# Mutating a nanobody against a plant methionine sulfoxide reductase

The target is peptide-methionine (R)-S-oxide reductase from green plants (Viridiplantae), an enzyme that repairs oxidized methionine in proteins. The nanobody's site consists largely of loops, with aromatic rings and prolines set among charged side chains. All structures and outcomes here are computed predictions, and nothing has been measured in an experiment.

Target sequence, possibly a single domain: MAKLNTHTPESEWQKVLSKEEYYVLRQKGTERPGTGKFNKHSEPGTYNCKGCGTALYTSEMKFDSGCGWPAFWDEIPGAIDRHPCPGKKHVEITCKNCGGHLGHVFSKRQLHGAPQPKERHCVNSVSLDFVPKE

Starting nanobody: QVQLVESGGGLVQAGGSLRLSCAASGRTFRIALMAWFRRAPGKEREFVAAIGRHTGRTYYTDSVKGRFTISRDHAKNTVSLQMNSLRPEDTAVYYCAAGRVSGNFEFTIDSWGQGTRVTVSA

Structure prediction before any mutation:
Amino acid sequence: MAKLNTHTPESEWQKVLSKEEYYVLRQKGTERPGTGKFNKHSEPGTYNCKGCGTALYTSEMKFDSGCGWPAFWDEIPGAIDRHPCPGKKHVEITCKNCGGHLGHVFSKRQLHGAPQPKERHCVNSVSLDFVPKE
Amino acid sequence: QVQLVESGGGLVQAGGSLRLSCAASGRTFRIALMAWFRRAPGKEREFVAAIGRHTGRTYYTDSVKGRFTISRDHAKNTVSLQMNSLRPEDTAVYYCAAGRVSGNFEFTIDSWGQGTRVTVSA
């Protein structure tokens, strides 16, 4: 089937997504903490957008944050759009190809000269599909 | 479990150059950072340089900036340290290290190589 994108009508999304997938990906819902199938998932491969199949994260970018959702410290370049909201500390992230809601990113203040990760992506498992490395 | 193997150490005269390499194997998919540390005789192990495995962002201790260059290859399982303009005070055992992002959102070193000796003669 052809890839879905930002021009795909919402009625088509409703036909191809489950109710929970539609709630999270299209209506910006958040799955309950600790419930997602990828929360503790630890296998080599890529995490792709559940809506359109675009690769978003590699397994090498995943870490166990203890927060109850899948967490990533980096992204595949060009895959993620950011949508800041005034007055909020966290920033919404979406799949660049289809606009599907993924979750939020949190920035860490960078101390001069020290190795430290920059951004923590907290992503709904429902927004992701996993493609194992062969 | 990650295994790290260093190579490239040796004896060099002051002003000379050496290139160290480190190959990672085993369960490498969670490695977020590759680093070099060194231990000079009678001193504590100290940070030298690091590179983010996927970001390519580099970090250097001040005493090596402009002289040492850390780099990674295509596979991202091997890192190198090009050491130029070497000084006798660079004499140390150099250790490759690998780190992951821990739950407190920090790079945490959890794997070490056995080390490779670098001796810089006057």

Numbering is sequential along each chain and follows no antibody scheme. At the start, the binder's CDR3 lies against target F63, W73, K108 and the stretch from P115 to R120, while CDR1 and CDR2 also reach W73 and P115. Each variant is made from the template, meaning the best design so far, and is compared with it.

## Variant 1: Y59R

What happens when a CDR2 tyrosine becomes arginine?

Result: The variant ranks worse, and the template stays. Binder Y59 rests on target A114 and P115, a nonpolar patch that probably suits a ring better than a flexible, charged chain. The variant has no reliable pose, so the arginine's contacts are unknown.

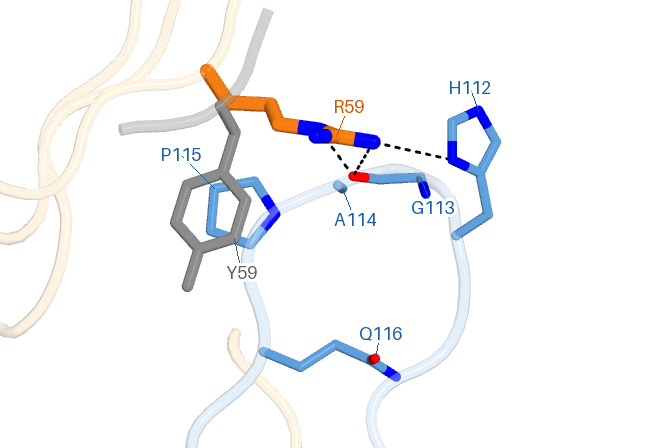
Y59R beside target H112 to Q116, with the old side chain gray, the new one orange and target residues blue. In every panel, a dashed line is a polar contact in that particular model; the text goes by what most predictions agree on, which may be fewer bonds.

## Variant 2: L33I and F107M

How does the design fare with isoleucine in CDR1 and methionine in CDR3?

Result: It ranks far worse and is dropped. In the template, binder L33 and F107 both meet target P115, and F107 extends along Q116 and P117. The replacements cannot be placed with confidence. Both remain hydrophobic, which suggests that shape matters here, though neither can be blamed alone.

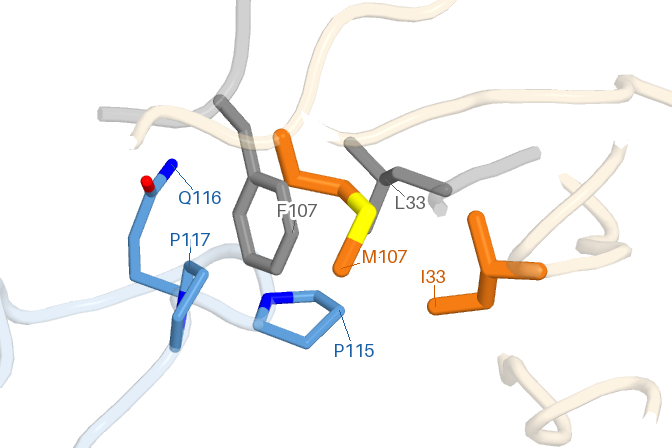
F107M and L33I near target P115, Q116 and P117.

## Variant 3: L33F, Y59F and E106W

What does a new aromatic side chain in each CDR do?

Result: The combination ranks far worse, leaving the template in place. Binder L33 and Y59 share target P115, while binder E106 forms a salt bridge with target K108. The mutations enlarge the leucine, remove the tyrosine's hydroxyl and erase the negative charge. Without a trustworthy pose, their separate effects are unclear.

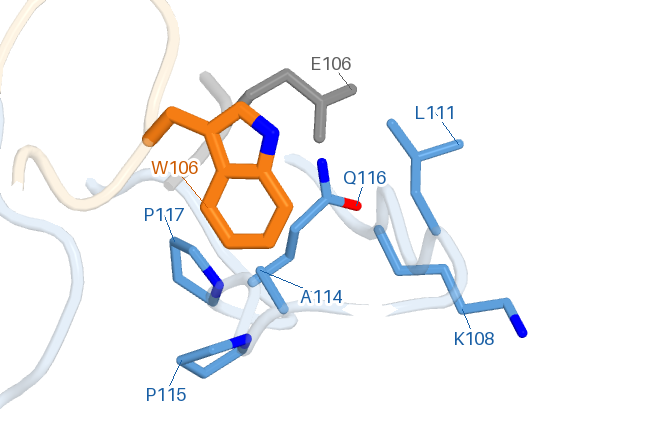
E106W with target K108, L111 and A114 to P117.

## Variant 4: L33I, S102M and F105M

How do two CDR3 methionines combine with the CDR1 isoleucine?

Result: Together they rank worse, and none is kept. Binder L33 meets target P115, and binder S102 only grazes F63 and D64. Binder F105 sits among target F63, W73, K108 and P117 to R120. Losing so well surrounded a ring is a plausible cost, but the pose is uncertain and no mutation is isolated.

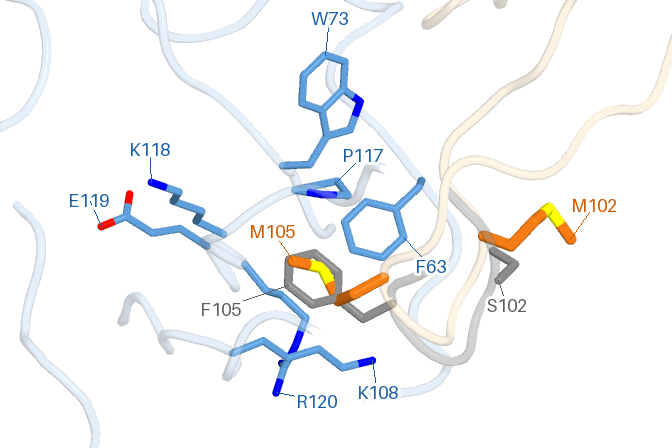
F105M and S102M with target F63, W73, K108 and P117 to R120.

## Variant 5: A32R, S102G and F107R

What follows from arginines in CDR1 and CDR3, plus a CDR3 glycine?

Result: This design ranks far worse and is set aside. Binder A32 lies against target W73, and binder F107 against P115 to P117. Long, charged chains may fit these surfaces poorly, and glycine may loosen the loop. No dependable pose is available to check either idea.

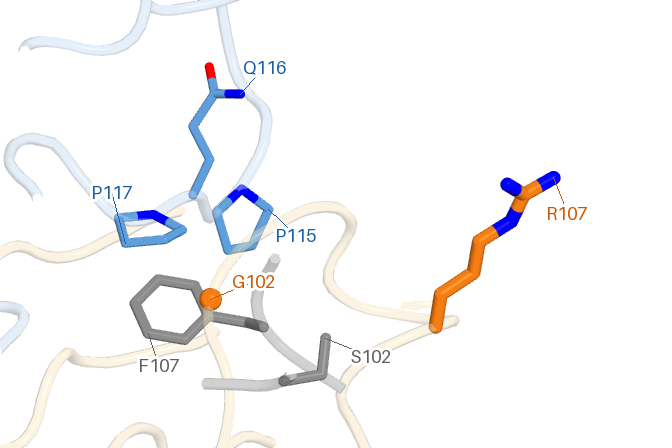
F107R and S102G laid onto the template's pose, with target P115, Q116 and P117.

## Variant 6: F105W

What if this CDR3 phenylalanine alone grows into tryptophan?

Result: The variant ranks far worse, so F105 stays. The phenylalanine fits between target F63, W73 and their neighbours, and its backbone hydrogen-bonds to target K108. The larger indole may be hard to accommodate in this template, although its placement is too uncertain to show why.

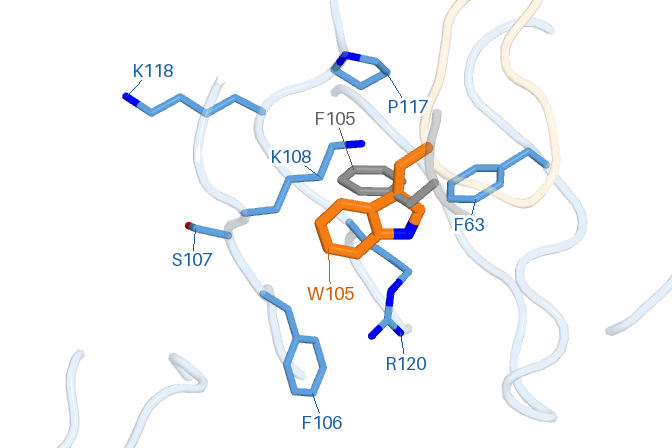
F105W among target F63, F106 to K108, P117, K118 and R120.

## Variant 7: H54T

How does threonine compare with histidine in CDR2?

Result: It ranks better, and H54T enters the template. Binder H54 leans on target E60, M61 and W73. T54 keeps M61 and W73 and adds a hydrogen bond to target D74. Binder T55 also settles against D74, and binder Y59 hydrogen-bonds to the backbone of target Q116. A short side chain bearing both a methyl and a hydroxyl seems to suit this partly nonpolar, partly acidic patch.

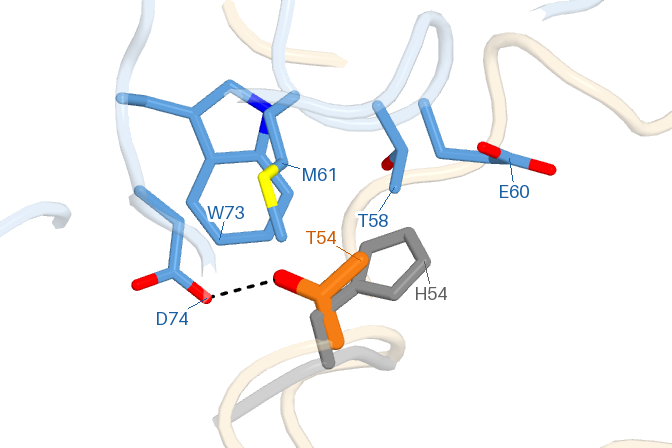
H54T with target T58, E60, M61, W73 and D74.

## Variant 8: F105W and T108K

What happens when the CDR3 tryptophan comes with a lysine in the same loop?

Result: The pair ranks worse and is not kept. Binder W105 reaches target F106 and S107 but gives up W73, P117 and K118. Binder T54 shifts from target W73 to E60, and the salt bridge from binder E106 disappears. Binder position 108 has no stable contact before or after. The lost contacts may outweigh the new ones.

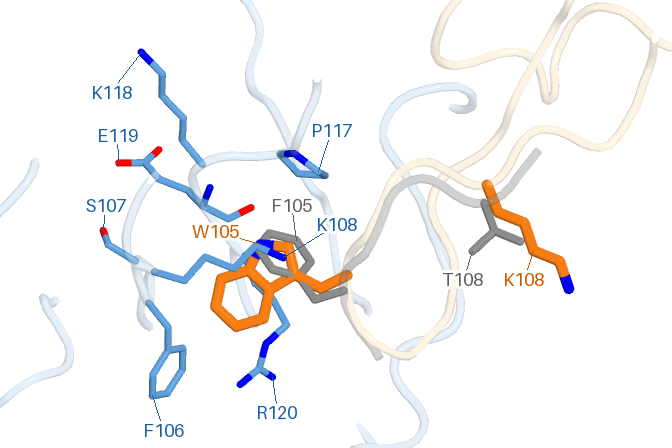
F105W and T108K with target F106 to K108 and P117 to R120.

## Variant 9: F105W and E106R

How does the tryptophan fare beside a charge reversal in CDR3?

Result: The design ranks far worse, and the template holds. Binder W105 contacts target F106, S107, K108 and R120, leaving F63 and W73. Binder R106 loses the salt bridge and merely brushes target L111 and P117. The disturbance appears to spread, as binder L33 leaves target P115 and binder T54 leaves W73 and D74.

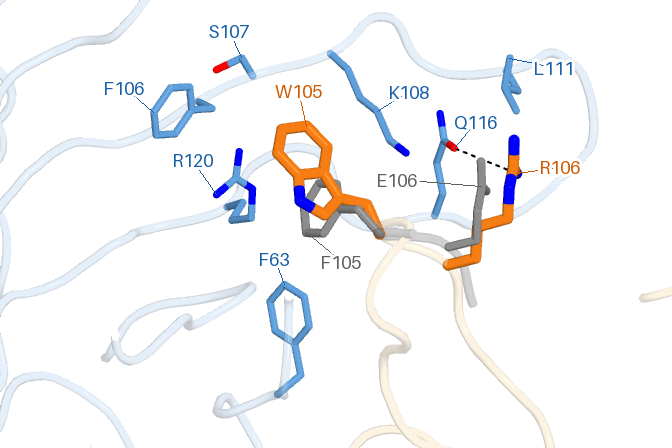
F105W and E106R with target F63, F106 to K108, L111, Q116 and R120.

## Variant 10: E106R

What does the charge reversal do by itself?

Result: It ranks worse, so E106 remains. The salt bridge to target K108 gives way to glancing contact with K108 and P117, and binder F105 loses target W73. Replacing an acid with a base near a lysine is the likely cost. The drop is smaller than in variant 9, suggesting that tryptophan adds to the loss there.

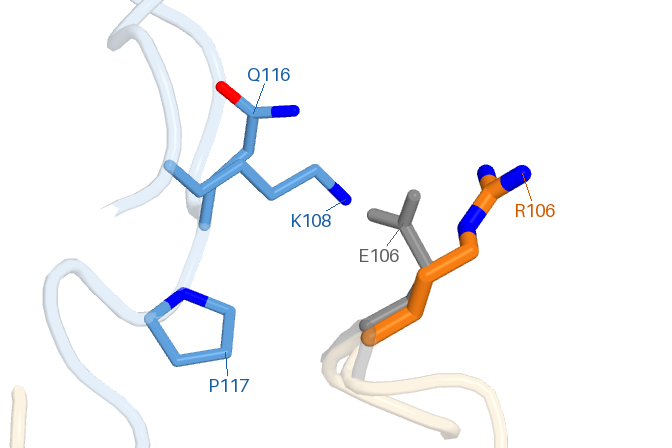
E106R near target K108, Q116 and P117.

## Variant 11: T55S, G103E and F105W

What comes of serine in CDR2 with glutamate and tryptophan in CDR3?

Result: The variant ranks worse, and the template is unchanged. Binder S55 only skims target D74, where T55 sits snugly. Binder E103 brings a negative charge near target D64, which may repel it. Binder W105 gains a hydrogen bond to the backbone of target E119 but loses F63, W73 and K118. No single cause can be picked out.

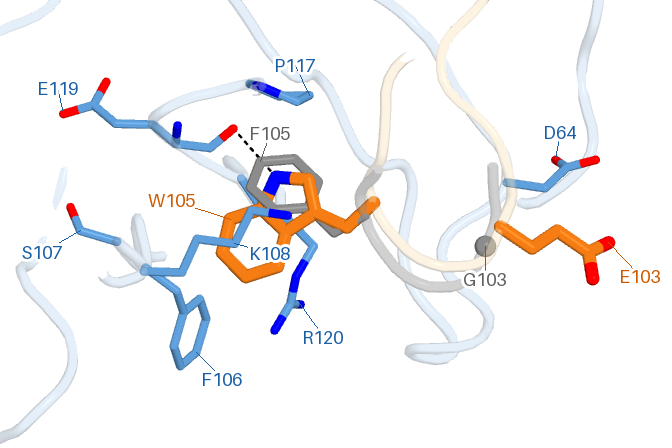
F105W and G103E with target D64, F106 to K108, P117, E119 and R120.

## Variant 12: F105W

How does tryptophan alone fare now that the template carries T54?

Result: Again it ranks far worse and is discarded. No reliable pose replaces the fit of binder F105 against target F63 and W73. H54T is evidently not enough to make the larger ring acceptable.

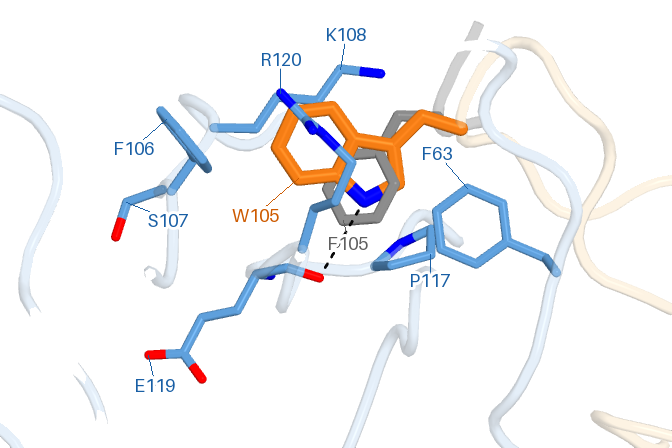
F105W with target F63, F106 to K108, P117, E119 and R120.

## Variant 13: A32G

What is the effect of removing a methyl group from CDR1?

Result: Glycine ranks worse, and A32 is retained. The alanine presses on target W73, whereas glycine scarcely reaches W73 or E60. Binder T54 also loses W73, and both T54 and T55 lose their hold on target D74. The methyl may help seat the neighbouring CDR2.

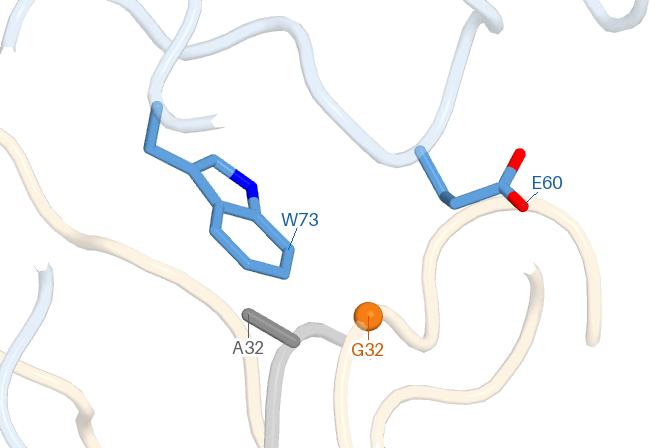
A32G beside target E60 and W73.

## Variant 14: G52A and G103E

What happens when glycines in CDR2 and CDR3 acquire side chains?

Result: This pair ranks better and joins the template. Binder G103 hardly meets target D64 and S65, while E103 rests against S65. Binder position 52 has no steady contact either way, but nearby T54 gains packing on target D74. Replacing glycines may stiffen the loops, though the gain cannot be assigned to either mutation.

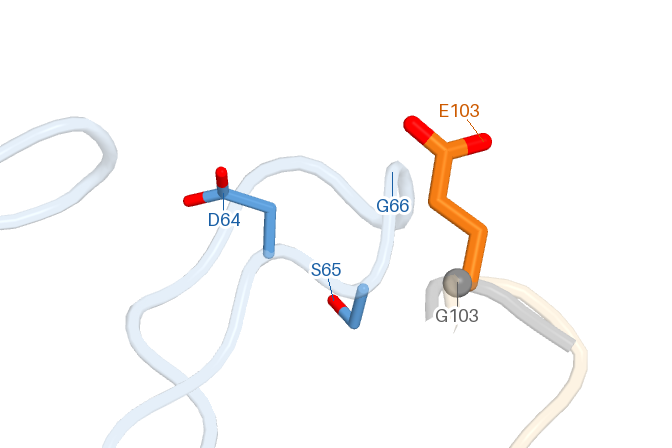
G103E with target D64, S65 and G66.

## Variant 15: F105W and E106R

How does this CDR3 pair behave on the updated template?

Result: It ranks far worse and is rejected. Binder W105 keeps target F63 this time, but trades W73, P117 and K118 for F106 and S107. Binder R106 forfeits the salt bridge to target K108, and binder T54 loses its packing on D74. A contact gained between binder V101 and target P117 apparently does not compensate.

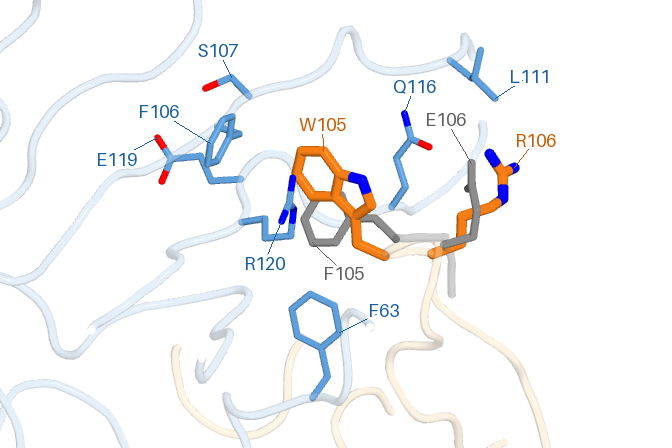
F105W and E106R with target F63, F106, S107, L111, Q116, E119 and R120.

## Variant 16: E106W

What if a large aromatic replaces this CDR3 glutamate?

Result: The mutation ranks worse, and the template keeps E106. Binder W106 lies against target K108, L111 and Q116 but cannot form the salt bridge. As with arginine, extra bulk seems a poor exchange for a negative charge near the lysine.

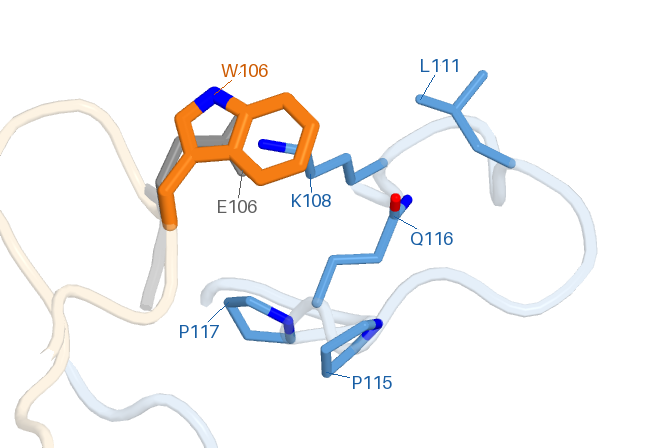
E106W with target K108, L111 and P115 to P117.

## Variant 17: T55S, F105W and I109Y

How do the CDR2 serine and CDR3 tryptophan fare alongside a CDR3 tyrosine?

Result: The trio ranks better and becomes the template. Binder T55 only grazes target D74 in the previous template, whereas S55 hydrogen-bonds to it and contacts P77. Binder W105 gives up target W73 and K118, keeps F63 and P117, adds F106 and S107, and hydrogen-bonds to the E119 backbone. Binder position 109 has no stable contact in either form.

Elsewhere, binder R57 forms a salt bridge with target D74, binder T54 exchanges W73 and D74 for a hydrogen bond to E60, binder F47 gains A114, and binder L33 leaves P115. This design differs from variant 11 only by G52A and I109Y, so these may shape the loops to accommodate the serine and tryptophan. The gain belongs to the combination.

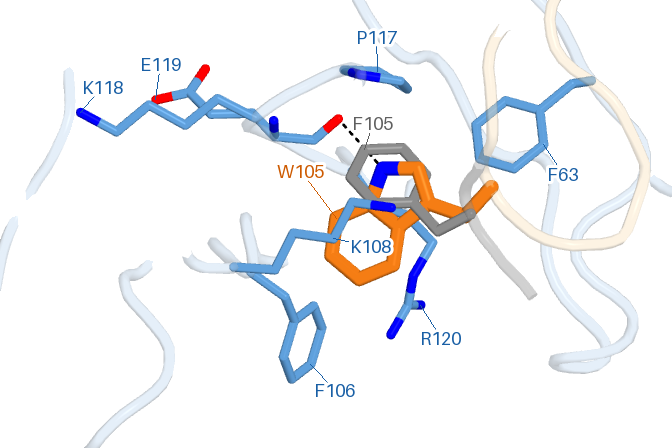
F105W with target F63, F106, K108 and P117 to R120.

## Variant 18: A32S, A52L and S55N

What do larger side chains in CDR1 and CDR2 bring?

Result: They rank worse and are not adopted. Binder S32 adds a hydrogen bond to target W73, but binder L52 barely reaches that ring, which A52 contacts in the current template. Binder N55 loses the serine's hold on target D74 and P77. Binder T54, R57 and W105 also lose target E60, D74 and F63, respectively. Binder F29 and A50 gain some packing, but the added bulk may unseat CDR2.

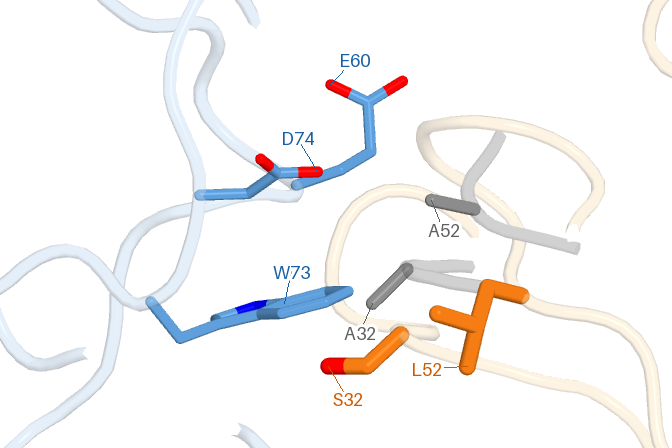
A32S and A52L with target E60, W73 and D74.

## The resulting design

The best design is variant 17, carrying G52A, H54T, T55S, G103E, F105W and I109Y. It ranks far better than the start, and its interface is predicted with confidence.

Final sequence: QVQLVESGGGLVQAGGSLRLSCAASGRTFRIALMAWFRRAPGKEREFVAAIARTSGRTYYTDSVKGRFTISRDHAKNTVSLQMNSLRPEDTAVYYCAAGRVSENWEFTYDSWGQGTRVTVSA

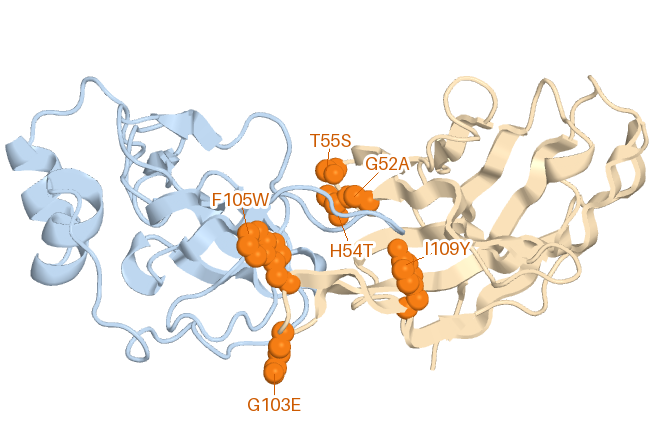
The whole complex, with the target pale blue, the binder pale orange and side chains that differ from the start as orange spheres.

## What this target wants from a binder

The predictions favor a hydrophobic CDR3 core, with binder V101, an aromatic at 105 and F107 covering target F63, W73 and P115 to P117. Binder F47 and Y59 add rings against target P115. Phenylalanine is the safer choice at 105, since tryptophan ranks better only in the design that also carries A52, S55, E103 and Y109.

Beside target W73, they favor alanine at binder 32 and 52. Facing the acidic target E60 and D74, they favor short hydroxyl side chains at binder 54 and 55, supported by R57. Glutamate is preferred at binder 106, although in the final model it rests on target Q116 instead of bridging to K108. Binder E103 is accepted despite lying near target D64.

The predictions argue against arginine at binder 59 or 106, tryptophan at 106, glycine at 32 and F105W on its own. Combinations that replace L33 or F107, or that enlarge positions 32, 52 and 55 together, also rank worse.